Swapping side chains on a minibinder against a bacterial OB-fold protein

The target is a bacterial Zn-ribbon domain-containing OB-fold protein, or possibly one domain of it.

Target sequence: MSLIERYQKTTDIGYWEGQIPMSYIYTAGRAGEKFFRELINGKIFGSKCDACKTIYVPAKIFCEKCFARLEDKYLDVGTKGKVYTFTQCYETYEGIRKEKPSVVAVIKIDGTQGFLVHWLGEIDFEKVSIGMPVEAVFKPKKDREGSILDIKYFKPVK

Starting binder sequence: GKVKVEFDEDIPDKYKKMFKELAKAMDESMDDDDKEIIIRIHKDGDDKDDKKFKRQLIQVILELAALQKEFGLDDDLYLMINNMLNNILNSES

Modelled complex:
Amino acid sequence: MSLIERYQKTTDIGYWEGQIPMSYIYTAGRAGEKFFRELINGKIFGSKCDACKTIYVPAKIFCEKCFARLEDKYLDVGTKGKVYTFTQCYETYEGIRKEKPSVVAVIKIDGTQGFLVHWLGEIDFEKVSIGMPVEAVFKPKKDREGSILDIKYFKPVK
Amino acid sequence: GKVKVEFDEDIPDKYKKMFKELAKAMDESMDDDDKEIIIRIHKDGDDKDDKKFKRQLIQVILELAALQKEFGLDDDLYLMINNMLNNILNSES
Repeated sequence: MSLIERYQKTTDIGYWEGQIPMSYIYTAGRAGEKFFRELINGKIFGSKCDACKTIYVPAKIFCEKCFARLEDKYLDVGTKGKVYTFTQCYETYEGIRKEKPSVVAVIKIDGTQGFLVHWLGEIDFEKVSIGMPVEAVFKPKKDREGSILDIKYFKPVK
Repeated sequence: GKVKVEFDEDIPDKYKKMFKELAKAMDESMDDDDKEIIIRIHKDGDDKDDKKFKRQLIQVILELAALQKEFGLDDDLYLMINNMLNNILNSES
């Protein structure tokens, strides 16, 4: 049961929607559903504003600059990006120190103004660097659920 | 709740509100009272540009994203976290 289904079928404030300021409120509706559904197809989708040419990732229903509606402006933005910043996570939630860290990165999606946060994989954690080109690695299609976890991680491009 | 946010008084109201709403959403998503998350946001009062402060906010977001994925939290929470990240990164444009 994803929250996306819940937002699509309710007008009530059952989750965070009613408490989030209207000026920057993210609405998970059709744009969020489109983004997650396309992960099943191994694709990352964004929204393009034709007026200012900004490409948002994940897809959005409004251009933040022009206030244009983007509901029919979804596009495949490819799966490649560059590490914008990253952190090494040596501790589990419980505070147990790991011998090798997980690496979580902010990834600038190539050709867009959008960023995704996700794990890196197939890496030497000591050699991760800002600007490093990466690409998404997806689960096998049979295992995809339309979730951000359909992307296993981003890996270095070589 | 199981998710608490602590701020200095110098934190701009928009970030206070942003992280309070995130904490509320995280708390509602969490089904395990063995888990507690404390988000601490501090701004140096003499910071002449916001670069250090924005790096702290991005670091908090990265750590929360790591926790969210570790727990398998819902995708709407991911979109909220990711939207907050994009807002912080693009606030000067």

The site spans target strands bearing Y84, V106 and F115 through W119, with F36, P58, Y93 and I148 in neighboring helices and loops. The 93-residue binder meets it mainly with helices 2 and 3. All structures and binding effects here are computed, not measured. Each mutant is built on and compared with the reference, the best design so far, initially the starting binder.

N82D+L85F is predicted to impair binding severely. Binder N82, in helix 3, hydrogen-bonds to the backbone of target F115 and V117. Its amide can both donate and accept, whereas aspartate only accepts, and D82 loses both bonds. Nearby F85 adds target V117 to leucine's contact with V106, and the pose shifts. The lost bonds are a plausible cause, though the swaps are not separated.

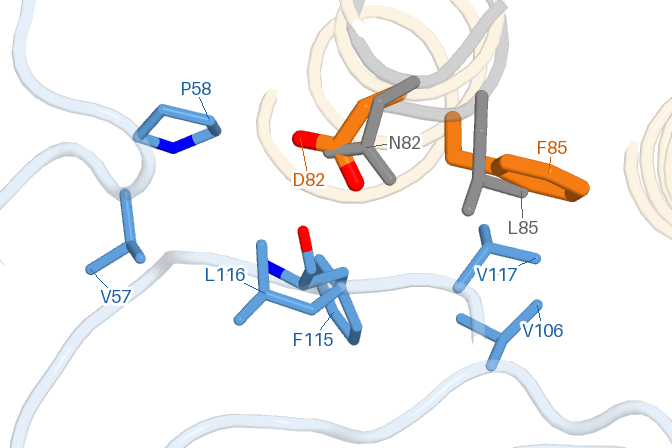
N82D+L85F near target P58, V106, F115 and V117, with old side chains gray, new ones orange and target residues blue. The close-ups each come from a single predicted structure, whose polar contacts are dashed; the text counts only contacts that most of the models share.

N82Q+L89F also underperforms badly in silico. Glutamine keeps the amide but is one carbon longer, and the same backbone bonds disappear, suggesting that reach matters. Binder F89 retains leucine's contacts with target Y84 and F115 and adds V106, while the binder moves.

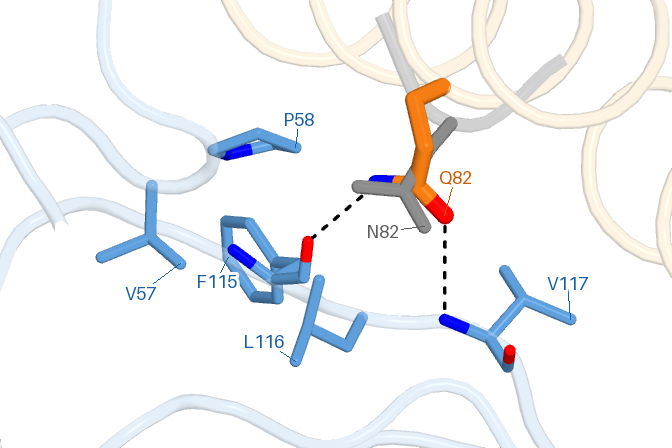
N82Q beside target P58, F115, L116 and V117.

With D76V+N86F+N87F, predicted affinity is lower. In helix 3, V76 gains target Y24 and F87 finds no stable partner. F86 trades asparagine's hydrogen bond to the target F115 backbone for packing against Y56, and binder N82 loses its F115 bond too. The new nonpolar contacts apparently do not compensate.

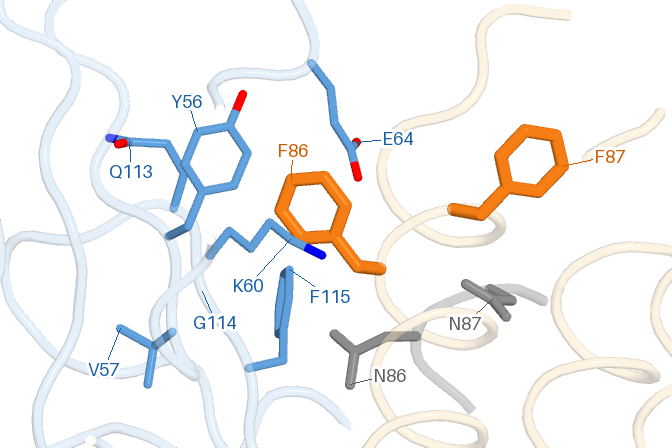
N86F+N87F near target Y56, K60, E64 and F115.

E21Y+F71L is predicted to be tolerated. Binder E21, in helix 1, only grazes target W16 and Q19, and tyrosine makes no lasting contact. In helix 2, L71 rests against target Y93 as phenylalanine does, so a ring seems unnecessary there. The reference stays.

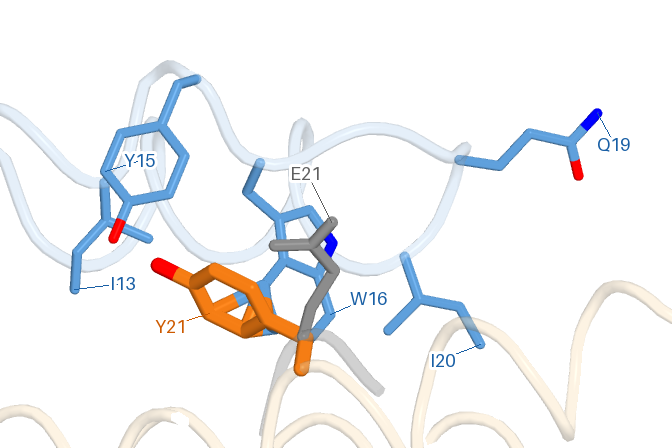
E21Y near target W16 and Q19.

E21M+F71M+D74A leaves predicted affinity essentially unchanged. M21 reaches target P21 and Y24, M71 keeps target Y93, and binder loop position 74 has no settled contact before or after. The added packing brings no evident net benefit, and the swaps are dropped.

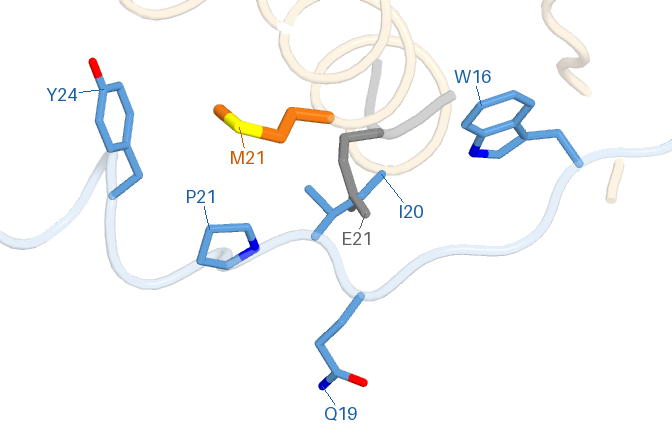
E21M beside target P21 and Y24.

L89Q is predicted to be highly damaging. Glutamine still touches target Y84 and F115 and even hydrogen-bonds to Y84, but the pose shifts and binder N83 loses its bond to target K60. This aromatic patch probably prefers a nonpolar partner, since one hydrogen bond may not repay stripping water from an amide.

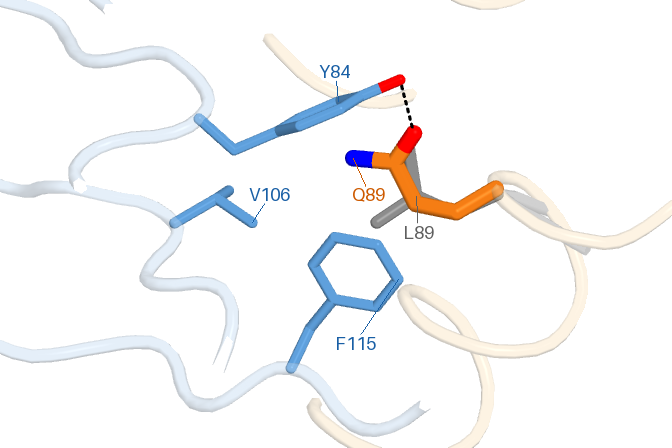
L89Q beside target Y84, V106 and F115.

M18I+K69P underperforms in silico. Binder position 18 makes no sustained target contact with either residue. P69 touches target W119 as lysine does, but the binder moves and its A65 leaves target V117. Proline lacks a backbone NH and may distort helix 2.

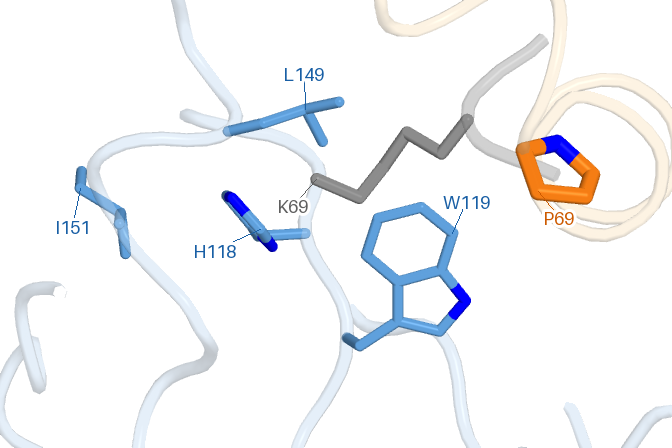
K69P near target H118, W119 and L149.

I37Q is predicted to impair binding. On binder strand 2, both residues lie against target Y93, yet the pose changes. The contacts say little about why; branched, nonpolar isoleucine may better suit both the strand and the ring.

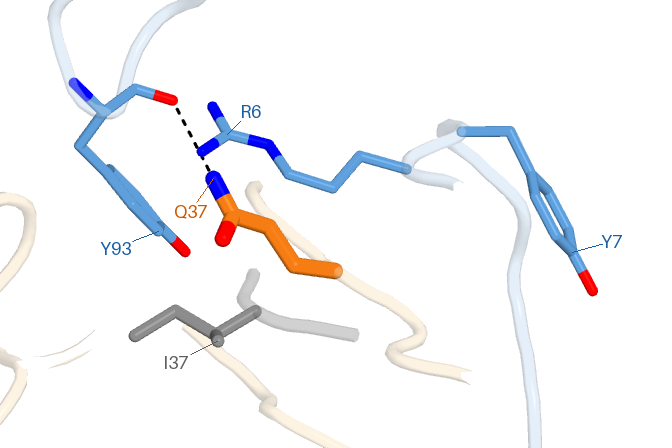
I37Q near target R6, Y7 and Y93.

K69M outperforms the reference in silico and replaces it. Where lysine packs against target W119 alone, methionine also reaches H118 and L149, and binder A66 gains W119. A similarly long, flexible chain without the charge likely settles more easily into this largely nonpolar corner.

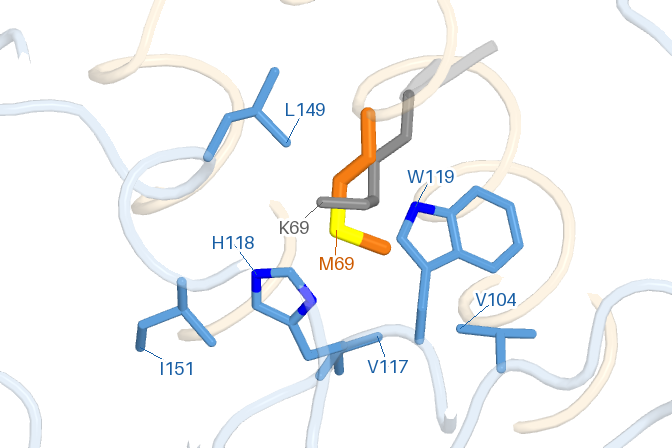
K69M beside target H118, W119 and L149.

For K14Y+E36R+L85Y, predicted affinity falls. Y14, in helix 1, just brushes target Y24. R36, in strand 2, keeps its backbone bond to target Y7 and adds T10. Y85 extends from target V106 to F115, L116 and V117, hydrogen-bonding to the F115 and V117 backbone. These gains do not explain the decline, although a large ring might crowd neighboring binder N82.

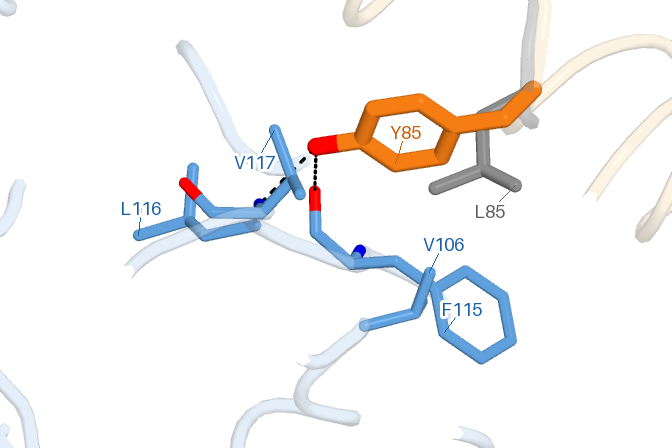
L85Y beside target V106, F115, L116 and V117.

K35Y is predicted to be neutral. On strand 2, tyrosine keeps lysine's contact with target Y93 and adds Q8 and E94. These polar neighbors may offer a ring little, and the reference keeps its lysine.

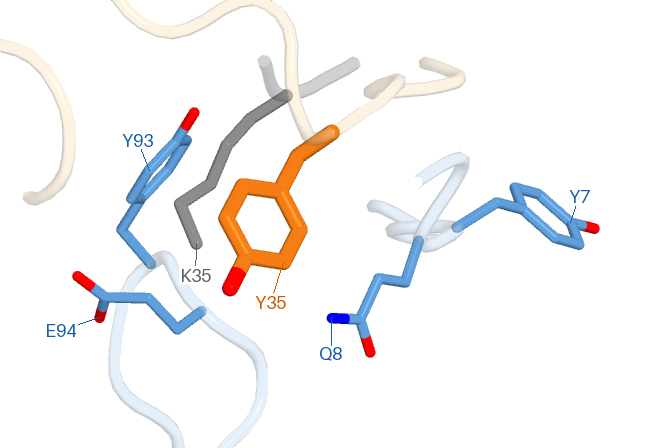
K35Y near target Q8, Y93 and E94.

S29A+Y78W is predicted to be advantageous and becomes the reference. Binder position 29 has no regular target contact either way. In helix 3, W78 preserves tyrosine's hydrogen bond to the target V117 backbone and its packing with V117 and I148, while adding F35, F36, P58 and L116. The pose adjusts, and bonds to target A28 and K60 are lost. The larger indole plausibly fills a hydrophobic pocket better, though a contribution from S29A cannot be excluded.

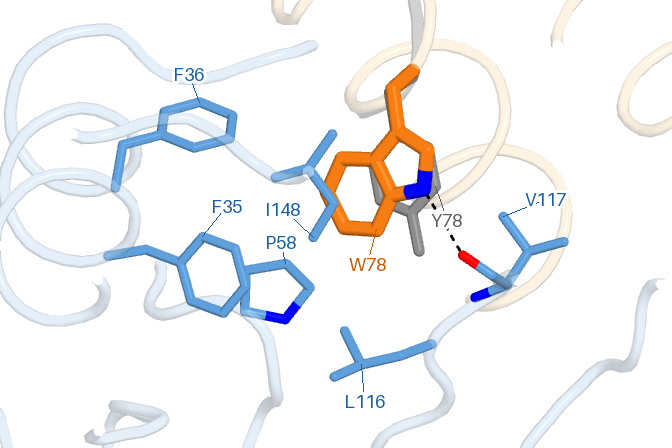
Y78W among target F35, F36, P58, L116, V117 and I148.

Predicted affinity holds about level with E63K. In helix 2, glutamate scarcely reaches target T87, while lysine leans on it and hydrogen-bonds to the Q88 backbone in a shifted pose. Either charge seems acceptable here, and the swap is not kept.

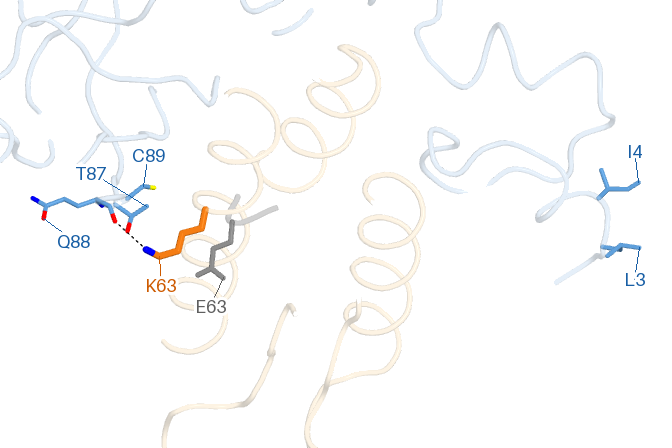
E63K near target T87 and Q88.

F71M+L89I+N90R is predicted to improve binding, and all three swaps enter the reference. M71 keeps target Y93, and I89 remains a nonpolar partner for target Y84 and F115. At the end of helix 3, R90 exchanges asparagine's bond to the target Q113 backbone for packing on Y56 and a salt bridge with E64. That charge pair is an appealing explanation, but the pose also moves and no swap is isolated.

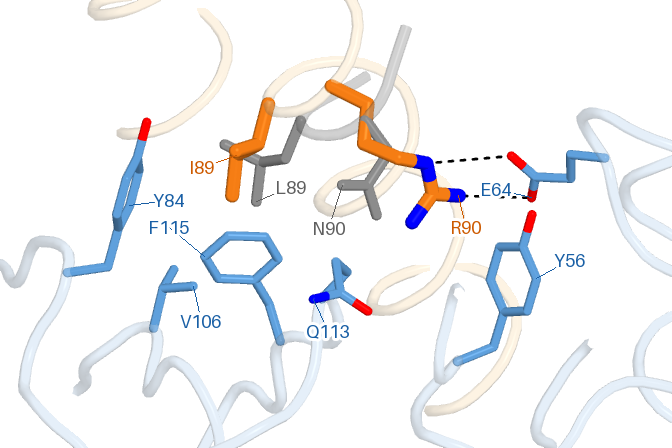
L89I+N90R near target Y56, E64, Y84 and F115.

F7R+I38L+M69F underperforms in silico. R7, on strand 1, makes only glancing contact with target W16. L38, on strand 2, stays against target Y7 and adds a backbone bond to E5. F69 has methionine's partners, target H118, W119 and L149, while binder E70 loses its packing on target Y93. The cause is unclear; the rigid ring may fit less well, or arginine may unsettle the binder's fold.

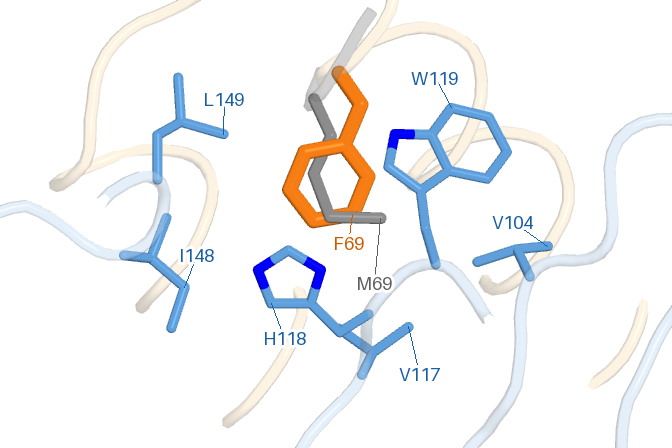
M69F beside target H118, W119 and L149.

The best design carries S29A+K69M+F71M+Y78W+L89I+N90R. Its predicted affinity is far higher than the starting binder's, and its interface is modelled with confidence.

Final binder sequence: GKVKVEFDEDIPDKYKKMFKELAKAMDEAMDDDDKEIIIRIHKDGDDKDDKKFKRQLIQVILELAALQMEMGLDDDLWLMINNMLNNIIRSES

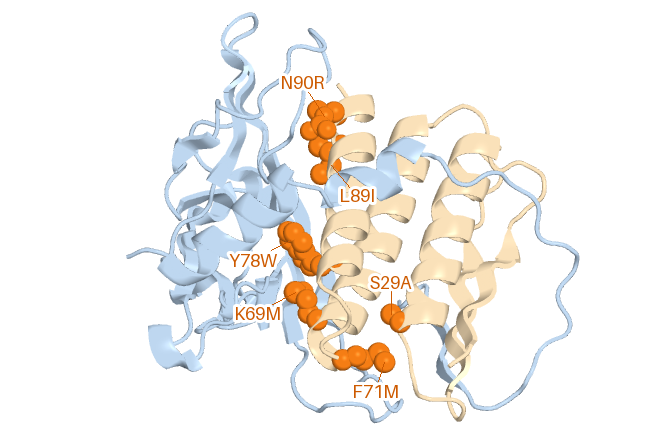
The whole final complex, with the target pale blue, the binder pale orange and side chains that differ from the start as orange spheres.

Against this target, the predictions favor backbone hydrogen bonds surrounded by well-fitted nonpolar packing. Binder asparagines at 82 and 86 engage the target F115 to V117 strand, and tryptophan at 78 both bonds to it and occupies the pocket beside F35 and F36. Flexible, uncharged methionine suits position 69 against target W119 and L149. Aliphatic residues at 85 and 89 cover target V106, Y84 and F115, and arginine at 90 can pair with target E64. Binder L62, D75 and L79 also carry the interface, though none is varied.

The predictions argue against glutamine at binder 37 or 89. With less certainty, because other swaps accompany them, they also disfavor replacing N82 or N86, large rings at 85, and proline or phenylalanine at 69. Extra contacts at 21, 35 or 63 bring no clear predicted gain.